User: What surface of the target does this nanobody cover? The target is a ribosomal protein uS5 alanine N-acetyltransferase from Vibrionaceae.

Target: MFHSIMQRSSTLKVDGLTVRLVTNKDARQIASYYQRNKQFLQPWEPLRDPAFFTVEGWERRLTQLAELHKHRLAYYFVIFMEGSEEVCGVINFSNLVRHPFYACHVGYSLDEKCQGKGIMRRALNAAIRWMFDVQQFHRVMAAYIPRNKRSAAVLKSAGFEQEGVAREYLLINGRWEDHILTARINPDWSQPSQ

Starting nanobody: EVQLVESGGGLVQAGGFLRLSCELRGSTSSNYIMAWFRQAPGKEREFVAGMLSGGSPLEFVKGRFTISRDNAKSTVYLQMSSLKPEDTAIYFCARLPGPGGFLLSDNVDYWGRGTQVTVSS

Advisor: It covers one face of a target helix, around Arg61, Gln64 and Leu68, plus neighbouring strands and the loop containing Asn95 and Val97. The binder reaches these through CDR3, CDR2 and some framework residues. Numbering runs sequentially along each chain, without an antibody scheme.

All structures and outcomes here are computed, with no affinity measured. Each mutant is compared with the parent sequence, meaning the best design so far.

User: In which direction does asparagine in place of the binder's Leu52 push binding?

Advisor: Downward, in the prediction. This CDR2 leucine rests against the target's Asn95. Asparagine only grazes target Val97, and the binder's Ser56 loses its packing there. The polar amide seems a poor substitute for a nonpolar surface.

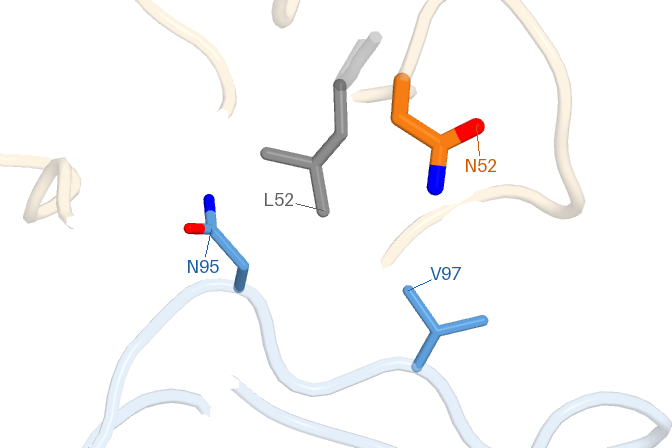
Asparagine in place of Leu52 near Asn95 and Val97, with the old side chain gray, the new one orange and target residues blue. Throughout, dashed lines are the polar contacts of just the one model drawn; the text counts only contacts that most of the models share.

User: Does arginine in place of Pro99 weaken binding?

Advisor: Yes, predicted binding falls sharply. This CDR3 proline lies against the target's Tyr169, while the mutant has no reliable placement. Arginine may cost both the ring's snug fit and its restraint on the backbone.

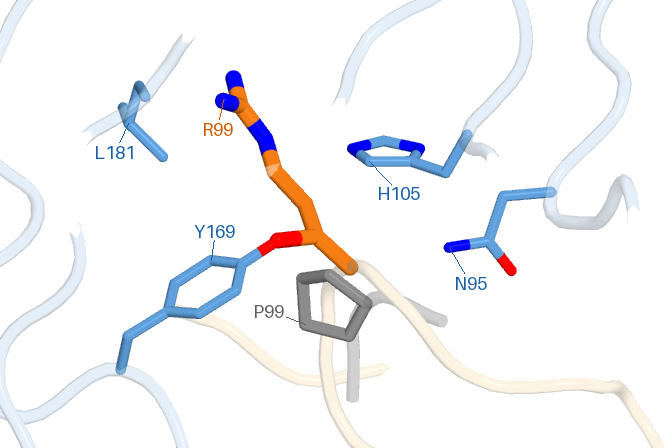
Arginine in place of Pro99, with target Asn95, His105, Tyr169 and Leu181.

User: Could threonine in place of Leu58 boost the binder's avidity for the target?

Advisor: No, it is predicted to reduce binding greatly. This CDR2 leucine only brushes the target's Leu73 and Leu96, yet the mutant cannot be placed with confidence. Such light contacts hardly explain the drop, though threonine may be too small and polar here.

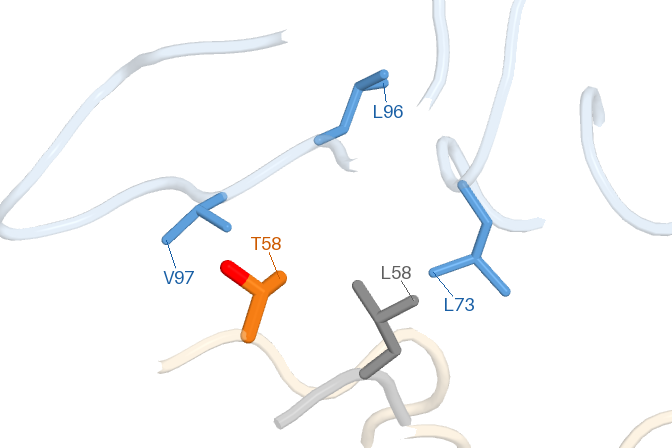
Threonine in place of Leu58, laid onto the parent's pose, with target Leu73, Leu96 and Val97.

User: Does isoleucine in place of Ser105 strengthen the binder's hold?

Advisor: No, modelled binding gets much weaker. This CDR3 serine hydrogen-bonds to the target's Gln64 through both backbone and side chain. Isoleucine lacks the hydroxyl and adds bulk, which may be why its complex is uncertain.

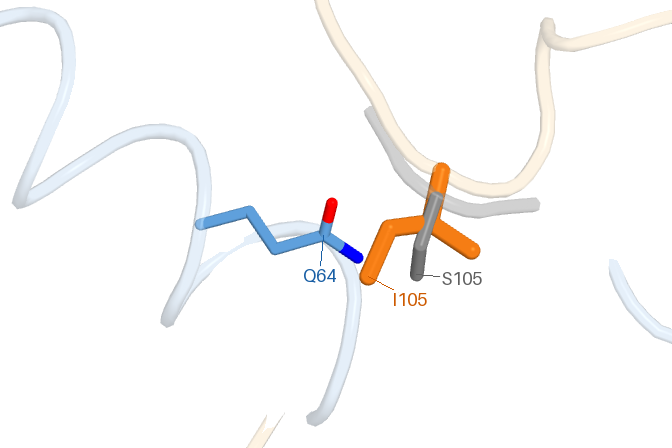
Isoleucine in place of Ser105, beside target Gln64.

User: Which way does leucine in place of Phe102 push binding?

Advisor: Upward, as predicted, so this mutant becomes the parent sequence. Both side chains sit against the target's strand residues Tyr76, Asn92 and Ser94, but the binder's Gly100 now gains a backbone hydrogen bond to Ser94. The smaller leucine may let CDR3 settle closer.

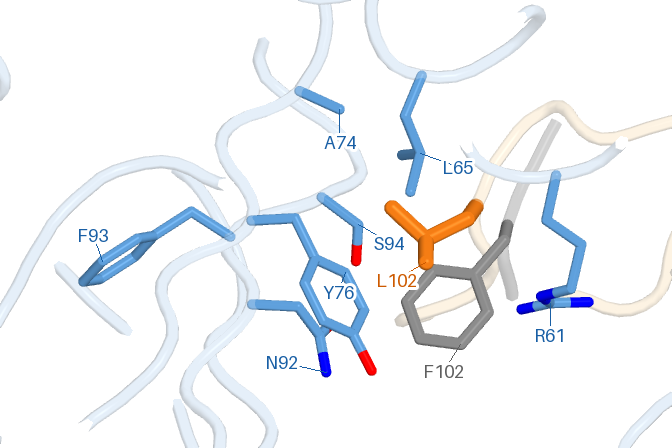
Leucine in place of Phe102, among target residues including Tyr76, Asn92 and Ser94.

User: Does asparagine in place of Ser56 weaken binding?

Advisor: No, predicted binding looks unaffected, and the parent stays. In CDR2, serine skims the target's Val97 and Phe101, and asparagine only Val97. Elsewhere, binder Glu59 gains contact with target Leu73 and a salt bridge to Arg98, and binder Val61 meets target His71, without net benefit.

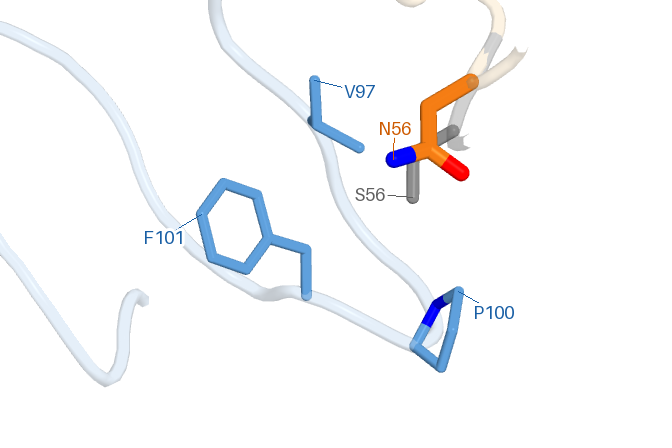
Asparagine in place of Ser56, near target Val97, Pro100 and Phe101.

User: Could glycine in place of Leu52 boost binding?

Advisor: No, it is expected to reduce it. In this parent, leucine lightly touches the target's Asn95 and Val97. Glycine makes no lasting contact, and new packing between binder Leu104 and target Leu68 does not compensate. As with asparagine, losing nonpolar bulk seems costly.

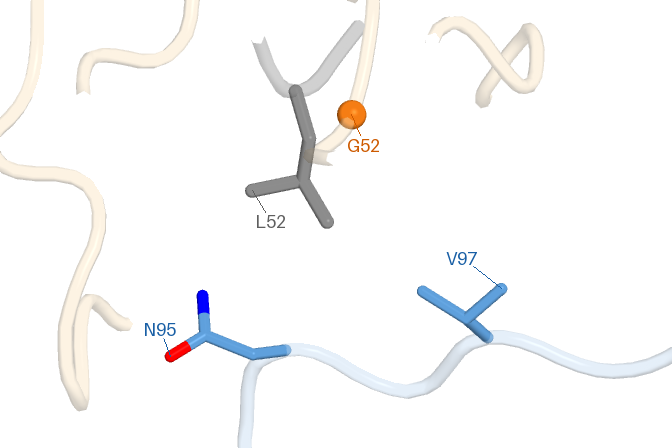
Glycine in place of Leu52, near target Asn95 and Val97.

User: Does tyrosine in place of Asn107 strengthen the hold?

Advisor: No, computed binding gets far weaker, with no dependable pose. This CDR3 asparagine only grazes the target's Arg61, so lost contact explains little. A large ring might disturb the adjacent salt bridge between binder Asp106 and Arg61.

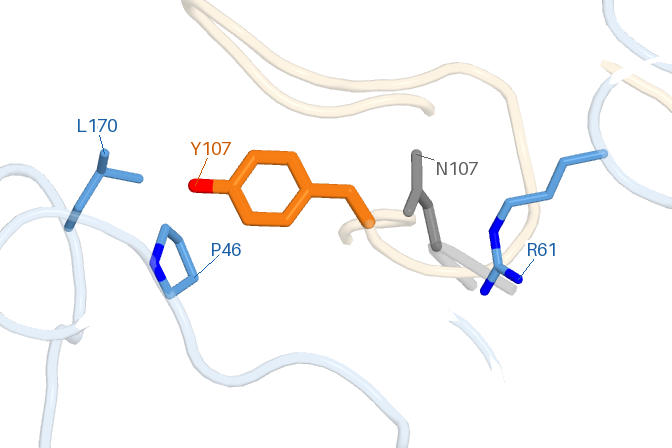
Tyrosine in place of Asn107, with target Pro46, Arg61 and Leu170.

User: In which direction does isoleucine in place of Leu58 push binding?

Advisor: Nowhere; predicted binding stays put, as does the parent. Leucine here brushes the target's Asn95, Leu96 and Val97. Isoleucine sits more firmly against Leu73 and Asn95, and binder Leu102 reaches target Leu65. Similar size and hydrophobicity may make the two interchangeable.

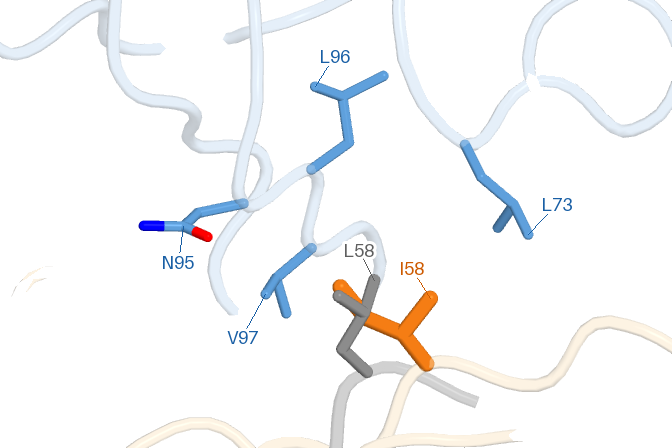
Isoleucine in place of Leu58, with target Leu73, Asn95, Leu96 and Val97.

User: Does phenylalanine in place of Leu58 weaken binding?

Advisor: No, it is predicted to strengthen it, and this mutant becomes the parent. Leucine's glancing contacts give way to a ring seated against the target's Val97 and Phe101. In the binder's framework, Phe60 gains packing with target Asn95 and Val97, and Lys62 a backbone hydrogen bond to target His71. Together with threonine and isoleucine, this suggests that the position rewards a larger hydrophobic surface.

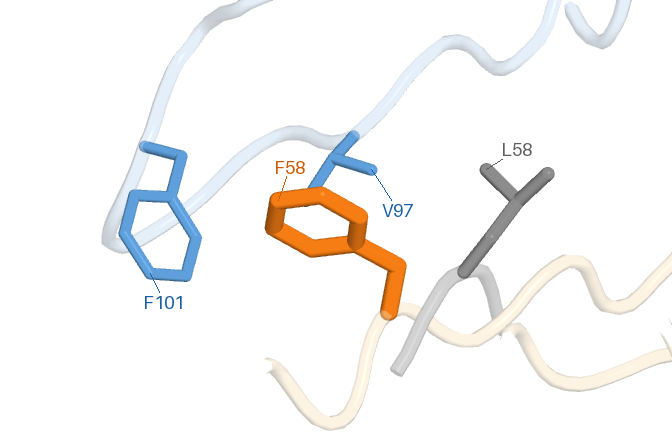
Phenylalanine in place of Leu58, with the old binder laid onto the new pose, beside target Val97 and Phe101.

User: Could phenylalanine in place of Asp106 boost binding?

Advisor: No, modelled binding drops severely. This CDR3 aspartate lies against the target's Arg61 and forms a salt bridge with it. An uncharged ring cannot supply that pairing, which plausibly explains why the mutant finds no convincing position.

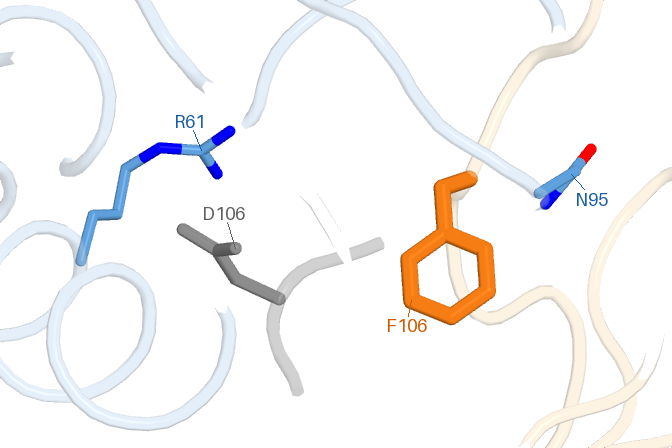
Phenylalanine in place of Asp106, laid onto the parent's pose, with target Arg61 and Asn95.

User: Does lysine in place of Ser105 strengthen the hold?

Advisor: No, predicted binding gets far weaker, and the placement is unreliable. Lysine can donate hydrogen bonds, but is probably too long to reproduce serine's with the target's Gln64. Both a hydrophobic and a charged replacement fare badly, suggesting a need for something small and polar.

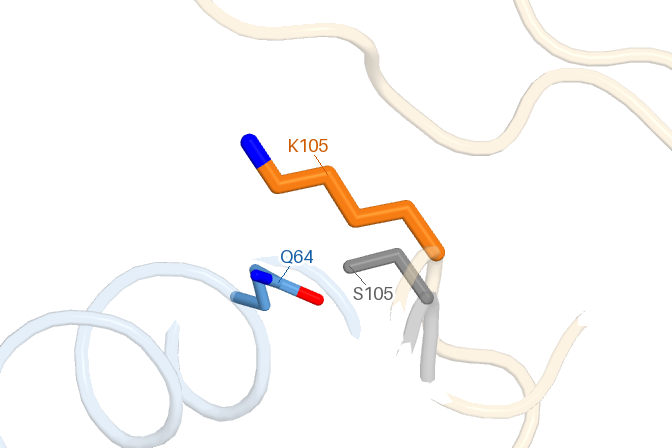
Lysine in place of Ser105, beside target Gln64.

User: Which way does alanine in place of Gly101 push binding?

Advisor: Neither way in the model, so the parent keeps glycine. Both residues make a backbone hydrogen bond from CDR3 to the target's Asn95, and the mutant adds contact between binder Leu104 and target Leu68. There appears to be room for a methyl group, but no reward.

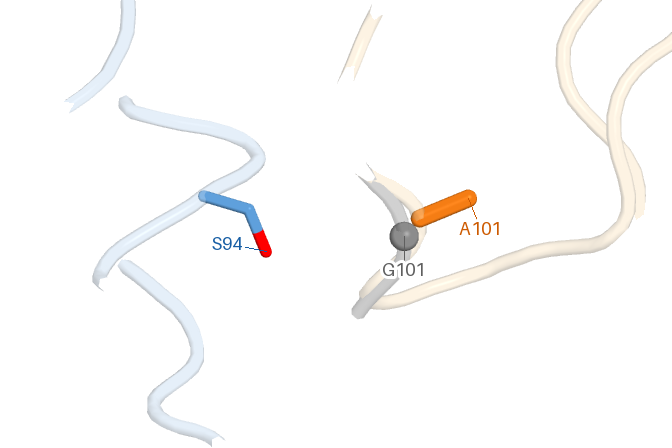
Alanine in place of Gly101, near target Ser94.

User: Does tyrosine in place of Leu103 weaken binding?

Advisor: Yes, by a wide predicted margin. This CDR3 leucine just reaches the target's Gln64 and Leu68. Tyrosine presses against Leu68, but the binder shifts: its Phe60 leaves target Asn95, and its Lys62 loses both packing and hydrogen bonding with target His71. The larger ring seems to gain one contact at the expense of the overall fit.

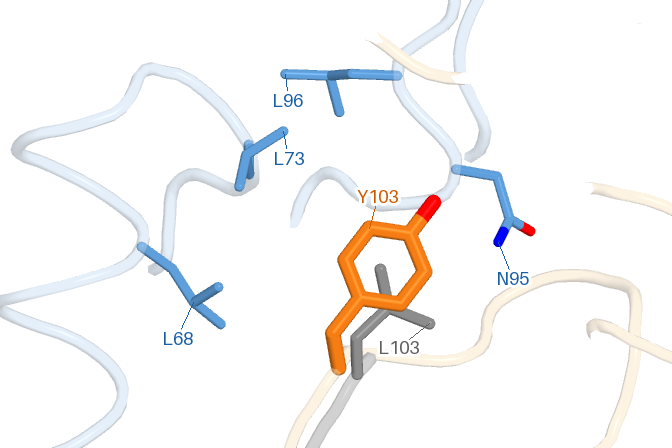
Tyrosine in place of Leu103, with target Leu68, Leu73, Asn95 and Leu96.

User: Could phenylalanine in place of Pro97 boost binding?

Advisor: No, it is predicted to reduce binding drastically, leaving the pose uncertain. The binder's proline makes only faint contact with the target's Leu170, too little to explain this. It may instead help shape CDR3.

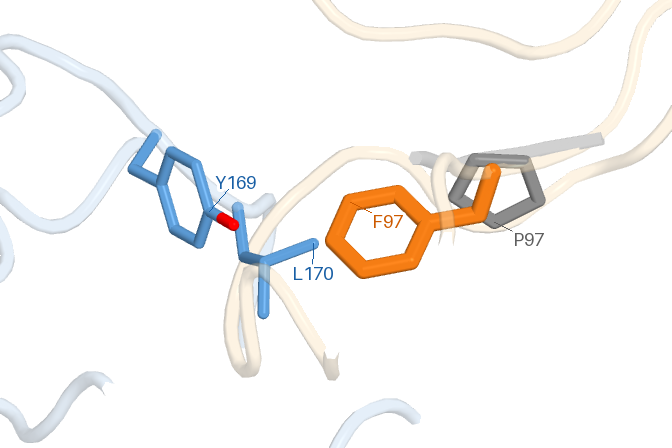
Phenylalanine in place of Pro97, laid onto the parent's pose, with target Tyr169 and Leu170.

User: Which design comes out best overall?

Advisor: The one carrying two substitutions, leucine in place of Phe102 and phenylalanine in place of Leu58. It is predicted to bind far better than the start, with a confidently modelled interface.

Final nanobody: EVQLVESGGGLVQAGGFLRLSCELRGSTSSNYIMAWFRQAPGKEREFVAGMLSGGSPFEFVKGRFTISRDNAKSTVYLQMSSLKPEDTAIYFCARLPGPGGLLLSDNVDYWGRGTQVTVSS

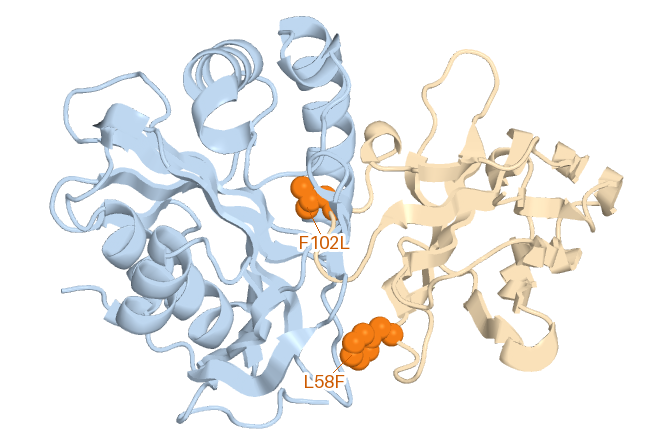
The whole final complex, with the target pale blue, the binder pale orange and the side chains that differ from the start as orange spheres.

User: What does this target want from a binder?

Advisor: Along the target helix, the predictions favor an acidic binder residue at 106 for Arg61, a small hydroxyl side chain at 105 for Gln64, and Leu104 against Gln64 and Leu65. On the strands, they favor leucine over phenylalanine at 102, facing Tyr76, Asn92 and Ser94, and proline at 99, against His105 and Tyr169. Small residues at 100 and 101 supply backbone hydrogen bonds to target Ser94 and Asn95.

Outside CDR3, they favor an aromatic ring at binder position 58 for the target's Val97 and Phe101, and leucine at 52. The framework's Phe47, Phe60 and Lys62 cover the target loops and His71, though no substitution tests them.

The predictions argue against replacing the binder's Pro97, Pro99, Ser105 or Asp106 with bulkier residues, putting tyrosine at 103 or 107, or stripping nonpolar bulk from 52 or 58, even where the existing contact looks slight.